Biochemist: The target is PTS Fru IIA from Lactobacillus: MINTDIVFLDLNLKTKKEIIDFLIKKLKEHNYLNSSSKDFKNKILIRENEVTTYMGNSIAIPHAKSSDVKKPFITFLRLQKPLEWNKDTKSWVNMIFMLGVPNKKSDIHLKVLSSLAKKLINKEILNALAKTKSESEVIKILDEKG

The starting minibinder is: SSAAQLRQMAKDSAEEMKKAGNEEARIAAQLFMTFFDLFVDDDDDDESIKRLLKLLQFVLSLAKKNQ

Backbone model:
């Protein structure tokens, strides 16, 4: 099961680095990451540098599998102003989903990943996420059964 | 390994679809890479690869329906 209990709305963050650092700090505070988060941050950055995690539809999905992850997670972060995820590529994002899983044989279920994929390609759901005014509504939208 | 080859094929496909302007196929390839990165363990497991191929087919079918 992927938990979405870390939701942040309308943040005024201006760089990819600020977003990654903010989310890692919150994930440590909520015990999703070990007190050392260096392996996770490094793997996020390695993956970002290999191929962009810009999805289209104003979304980026930075992610890593790391021994620093205590339990699998999805975070949701919405920006006040769009950010170009990769310089000079027109990769404008206003919503970021950061995903993390442990290195060990994963407890993550394909059904949970499949459900997330449905939402990330559904423009009505993405519009609802862009307009919602409460963190609890975000959880309801992401936890909706279909 | 077979898993690493599949991931490389998805990466190459995403780049090719970007050049061709096929945004829906690029998104599907990107989703496959993401779920591969999160789901596949270091050991190659044929059942994990089969499940990932089913996930790719599912994601591709969803992208076509939203056209």
């Amino acid at each position: 099961m992927i938990n979405t209990d870390i939701v942040f709305l309308d943040l005024n963050l201006k760089t990819k680095k600020e977003i990654i650092d903010f989310l890692i700090k919150k994930l440590k505070e909520h015990n999703y990451l070990n007190s050392s988060s260096k392996d996770f941050k490094n793997k996020i950055l390695i993956r970002e540098n290999e191929v962009t995690t810009y999805m289209g539809n104003s979304i980026a999905i930075p992610h890593a599998k790391s021994s620093d992850v205590k339990k699998p997670f999805i975070t949701f972060l919405r920006l006040q102003k769009p950010l170009e995820w990769n310089k000079d590529t027109k990769s404008w994002v206003n919503m970021i989903f950061m995903l993390g899983v442990p290195n060990k044989k994963s407890d993550i279920h394909l059904k949970v990943l499949s459900s997330l994929a449905k939402k990330l390609i559904n423009k009505e759901i993405l519009n609802a996420l862009a307009k919602t005014k409460s963190e609890s509504e975000v959880i309801k939208i992401l936890d909706e059964k279909g | 390994s077979s898993a690493a080859q599949l991931r490389q094929m998805a990466k190459d496909s995403a780049e090719e679809m970007k050049k061709a302007g096929n945004e829906e196929a690029r998104i599907a390839a990107q989703l496959f890479m993401t779920f591969f990165d999160l789901f596949v363990d270091d050991d190659d497991d044929d059942e994990s690869i089969k499940r990932l191929l089913k996930l790719l087919q599912f994601v591709l079918s969803l992208a076509k329906k939203n056209q």

All structures and binding effects here are computed with a model, not measured.

What do I27Y and T34V do in the binder?

Structural biologist: In helix 2, I27 touches target M55, and T34 touches target I61 and H63. The pair is predicted to stabilize the complex and becomes the parent. Y27 reaches target I121 as well as M55, while V34 keeps H63. The larger ring may bridge two hydrophobic spots, though neither change is tested alone.

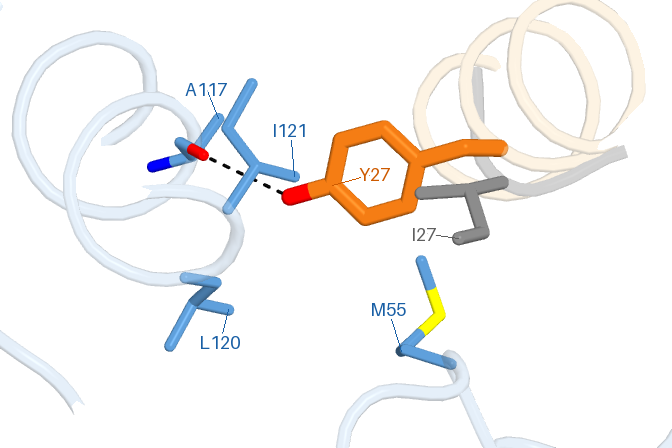
I27Y near target M55, A117, L120 and I121, with the old side chain gray, the new one orange and target residues blue. Each close-up shows one of several predicted models, with close polar atoms joined by dashes; the text counts only contacts that most of the models share.

Biochemist: What about E23K, F35V and V59L?

Structural biologist: Only F35 has steady contacts, with target L113 and A117. This variant is superior by the score, so all three changes carry forward. K23 stays free, V35 retains L113, and L59 in helix 3 meets target A117, K118 and I121. Binder E24 gains a salt bridge to target K123. Trimming one side chain while extending another may seat the helices better.

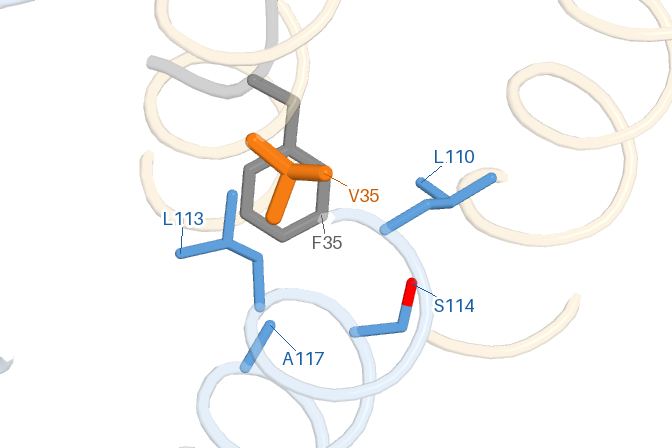
F35V beside target L110, L113, S114 and A117.

Biochemist: And Q30R, V34K and F58S?

Structural biologist: Q30 hydrogen-bonds to the target's Y54 backbone and touches M55. V34 sits against target M55, I61 and H63, and F58 against target K118. The variant is predicted to weaken binding greatly. R30 bonds to the M55 backbone, S58 hardly reaches K118, and K34 brings positive charge near target R47. Repulsion and a partly buried lysine are plausible causes.

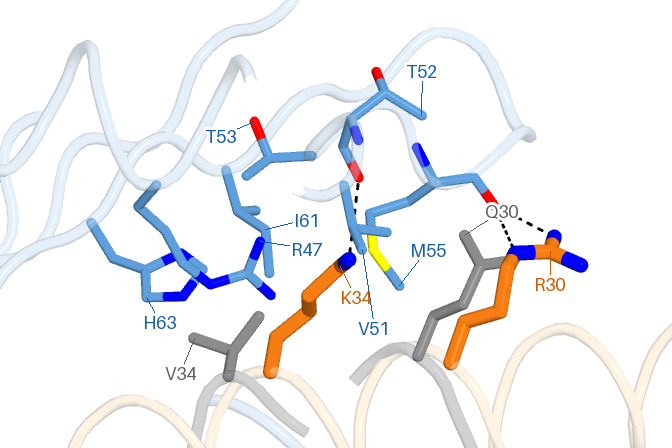
V34K and Q30R with target R47, T52, M55, I61 and H63.

Biochemist: How do E24T and L31V fare?

Structural biologist: E24 pairs with target K123, and L31 contacts target M55, L120 and I121. Together they are inferior by the score. T24 loses the salt bridge, and V31 touches target A117 and I121 but misses M55 and L120. Both replacements may simply be too short.

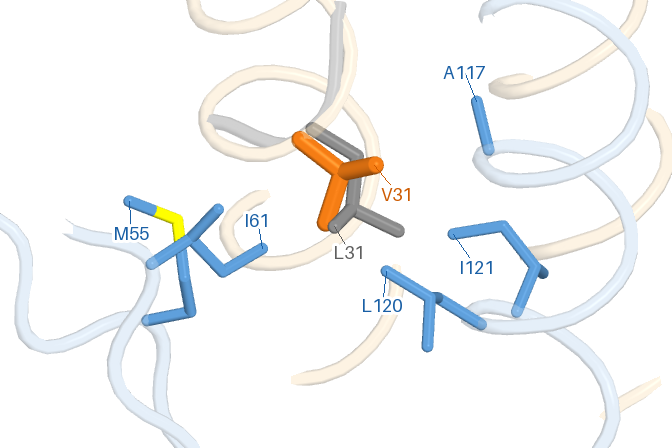
L31V among target M55, A117, L120 and I121.

Biochemist: Suppose we take V34I, V35A and L38I.

Structural biologist: V34 rests on target M55, I61 and H63, V35 on target L113, and L38 among target H63, A64, L99, V101 and L113. A large destabilization of the complex is predicted. I34 adds L113, but A35 only grazes it, and I38 loses A64 and L113. The binder's E24 salt bridge disappears too. Shape seems to matter here as much as hydrophobicity.

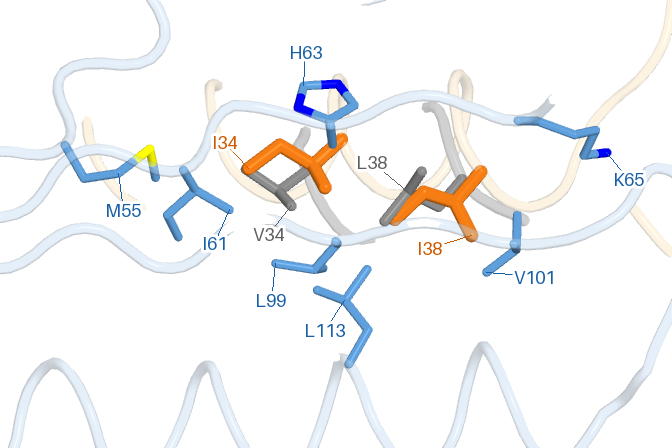
L38I and V34I facing target I61, H63, L99, V101 and L113.

Biochemist: What happens with D37N, V40Q, L55Q and F58M?

Structural biologist: D37 forms a salt bridge with target R47 and a hydrogen bond with target H63. V40's backbone bonds to target K65, while L55 and F58 touch target S114 and K118, respectively. The result is far inferior by the score. Q55 bonds to S114 and M58 keeps K118, but Q40 loses its bond and N37 scarcely meets either partner. Neutralizing the aspartate probably contributes.

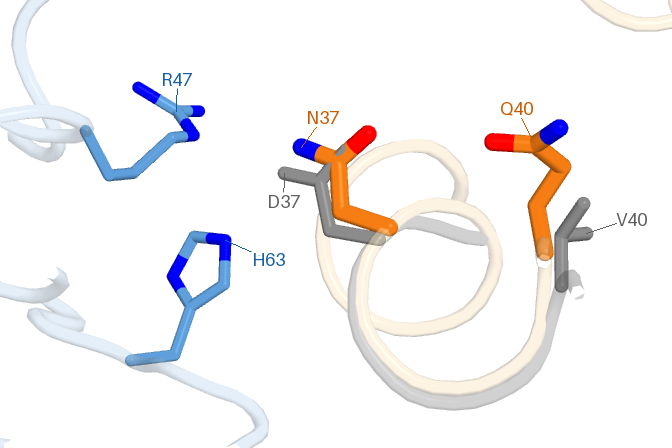
D37N and V40Q, shown with target R47 and H63.

Biochemist: And V34I with R51M and L55R?

Structural biologist: Besides V34's contacts, R51 pairs with target D107 and touches L110, and L55 lies against target S114. This combination is predicted to weaken binding sharply. The binder shifts, M51 loses contact, and R55 just brushes L110. As in the earlier I34 variant, binder E24 and Y27 lose contacts, suggesting that extra bulk at 34 displaces the helix.

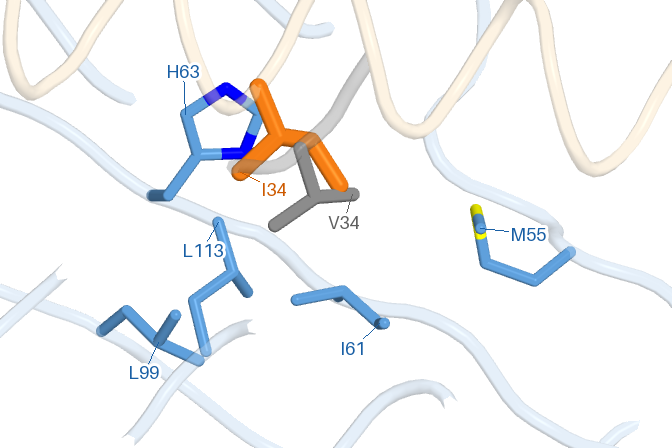
V34I near target M55, I61, H63 and L113.

Biochemist: What do S1M and L31I give?

Structural biologist: S1 has no lasting contact, and L31 touches target M55, L120 and I121. Predicted binding is essentially unchanged, so the parent stays. M1 remains free, while I31 keeps those partners and adds target A117. Either isomer apparently fills this space.

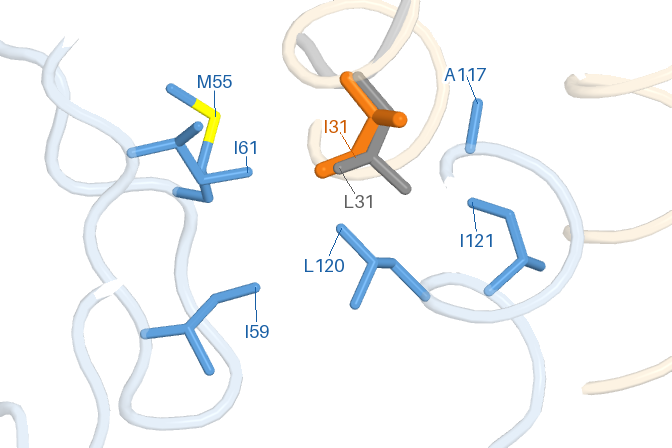
L31I surrounded by target M55, A117, L120 and I121.

Biochemist: How about Y27H, Q30A and D43G?

Structural biologist: Y27 now touches target M55, N57, I59, L120 and I121, and bonds to the L120 backbone. Q30 bonds to target Y54's backbone, and D43 is free. These changes are predicted to destabilize the complex. H27 makes hydrogen bonds but loses packing against I59 and L120, A30 cannot make the Y54 bond, and G43 touches nothing. Polar contacts may not compensate for a smaller ring.

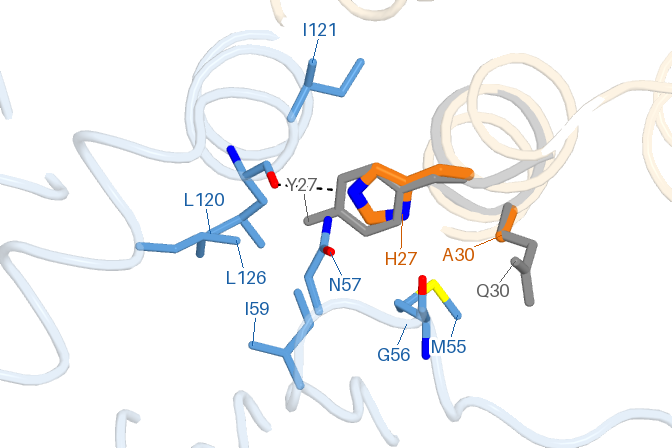
Y27H and Q30A with target M55, N57, I59, L120 and I121.

Biochemist: What about F39L and L62M?

Structural biologist: F39 leans on target K105 and L110, and L62 on target K118 and I121. By the score, the variant is about level with the parent, which is retained. L39 touches target H109, L110 and L113, while M62 keeps only I121. Gains and losses may cancel between these hydrophobic swaps.

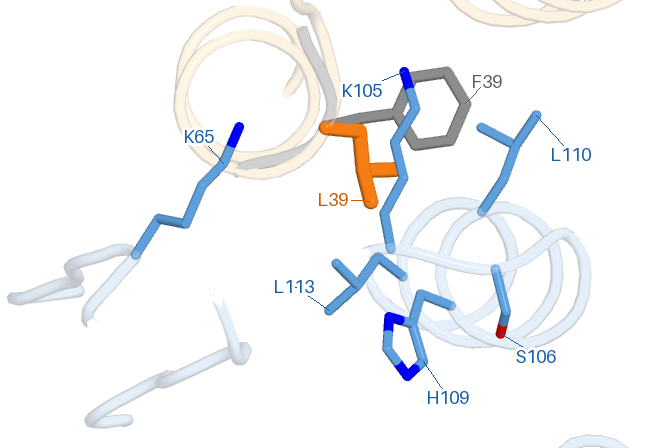
F39L beside target K105, H109, L110 and L113.

Biochemist: And R7K with Q30R?

Structural biologist: R7, in helix 1, has no steady partner in this parent, and Q30 bonds to target Y54's backbone. The pair is predicted to strengthen binding and makes the new parent. K7 is also free, while R30 bonds to the target's M55 backbone and lies against that residue. Arginine's reach may suit this loop, which would point to K34 or S58 for the earlier loss with R30.

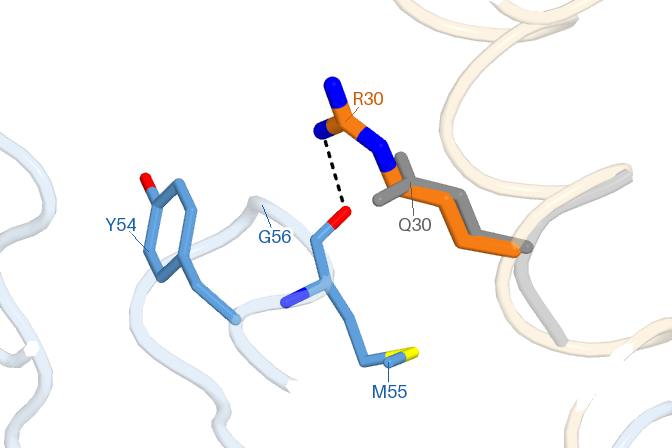
Q30R next to target Y54, M55 and G56.

Biochemist: What follows from L31M and F39Q?

Structural biologist: L31 contacts target M55, L120 and I121, and F39 contacts target K105 and L110. The variant is markedly inferior by the score. M31 adds target I61 and A117, and Q39 touches target H109, L110 and L113, so lost contacts do not readily explain it. Burying an amide against leucines could be costly, as could fitting a flexible methionine.

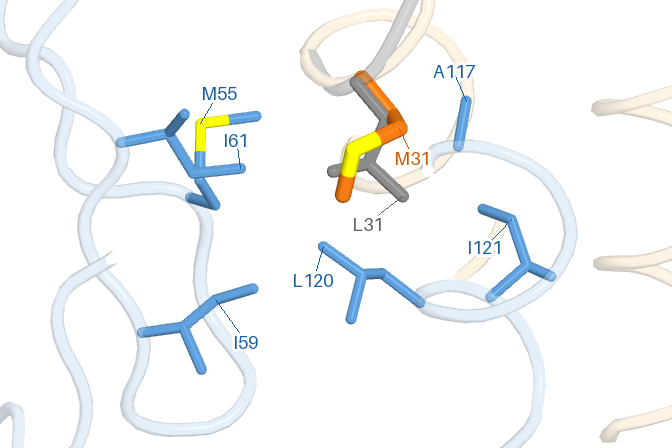
L31M among target M55, I61, A117, L120 and I121.

Biochemist: Consider E24W, L59N and N66E.

Structural biologist: E24 pairs with target K123, and L59 covers target A117, K118 and I121. N66 bonds to the I121 backbone and touches K123. The model predicts a greatly destabilized complex. W24 touches I121 and K123 without a salt bridge, while N59 and E66 make only glancing contact. Losing both a charge pair and hydrophobic cover is a likely explanation.

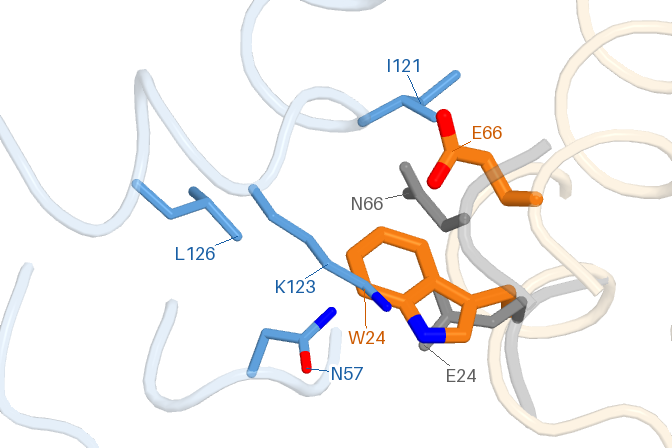
E24W and N66E near target N57, I121 and K123.

Biochemist: And Y27K, L38T, F39R and N66H?

Structural biologist: Y27 spans the target's M55 loop and L120, L38 fills the patch around target L99 and V101, F39 touches target K105 and L110, and N66 bonds to target I121. Predicted binding is much weaker. The model cannot place this binder reliably, so its new contacts are unknown. Making three hydrophobic anchors polar or charged probably removes too much.

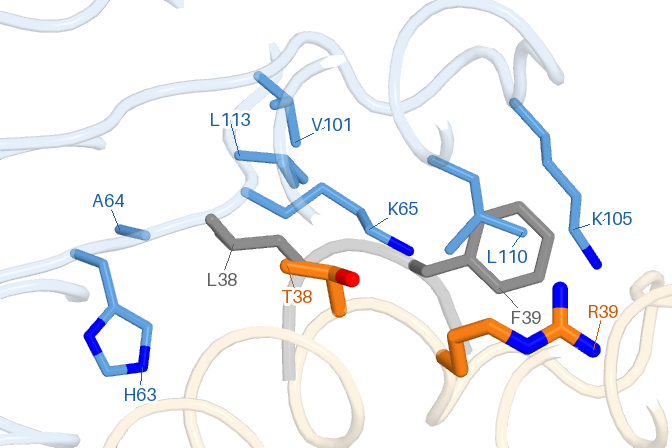
L38T and F39R, overlaid on the parent's pose, with target H63, V101, K105, L110 and L113.

Biochemist: What do K11V, L31I, F58Q and N66E do?

Structural biologist: K11 is free in this parent, L31 touches target M55, L120 and I121, F58 touches target K118, and N66 meets target I121 and K123. The set is superior by the score and carries forward. V11 stays free, I31 adds target A117, and Q58 hydrogen-bonds to K118. E66 lies along target I121, N122 and K123, bonding to the K123 backbone. Since I31 made little difference earlier, these polar contacts may be responsible, although E66 also appeared in a much poorer variant.

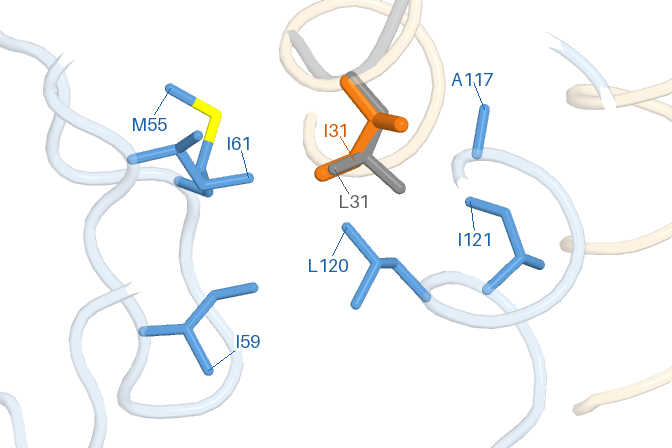
L31I with target M55, I59, A117, L120 and I121.

Biochemist: And S1M with K65A in the binder?

Structural biologist: Neither original residue has a steady target contact. The complex is predicted to be about as stable, and the parent stands. Both replacements also remain free, which probably explains the indifference.

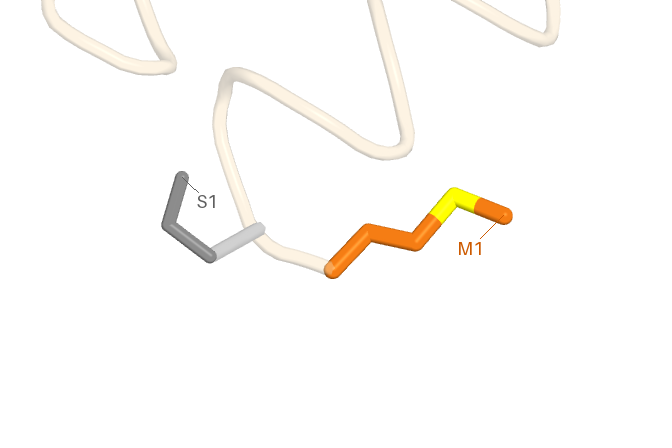
S1M, with the old binder overlaid on the new pose and no target residue close enough to draw.

Biochemist: Which design is best overall?

Structural biologist: The parent that gained K11V, L31I, F58Q and N66E. It is far superior to the start by the score, with a confidently predicted interface: SSAAQLKQMAVDSAEEMKKAGNKEARYAARIFMVVFDLFVDDDDDDESIKRLLKLLQQLLSLAKKEQ

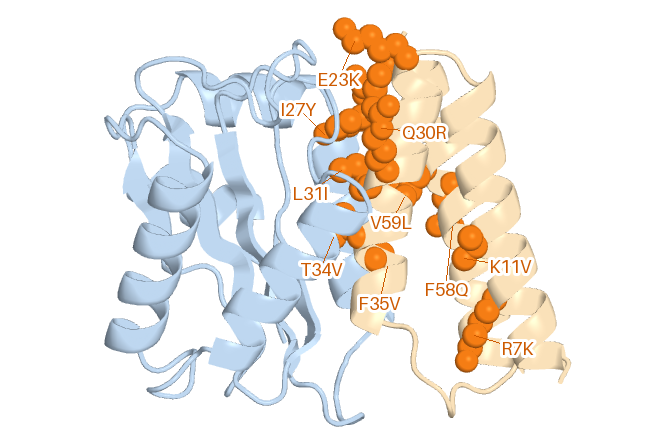
The whole final complex, with the target pale blue, the binder pale orange and side chains that differ from the start as orange spheres.

Biochemist: So what does this target want from a binder?

Structural biologist: The predictions favor a closely fitted hydrophobic face on helix 2. That means tyrosine at 27 and leucine or isoleucine at 31 against target M55, L120 and I121, with compact valines at 34 and 35. Leucine at 38 meets target L99 and V101, and phenylalanine or leucine at 39 meets target L110. From helix 3, L59 covers target A117 and K118.

Around this core, they favor binder acids at 24 and 37 for target K123 and R47, arginine at 30 for the target's M55 backbone, and Q58 and E66 for hydrogen bonds to target K118 and K123. Because changes came in groups, each preference is an inference. The predictions argue against extra bulk or positive charge at 34, against removing those acids, and against making the hydrophobic anchors at 27, 38, 39 and 59 polar.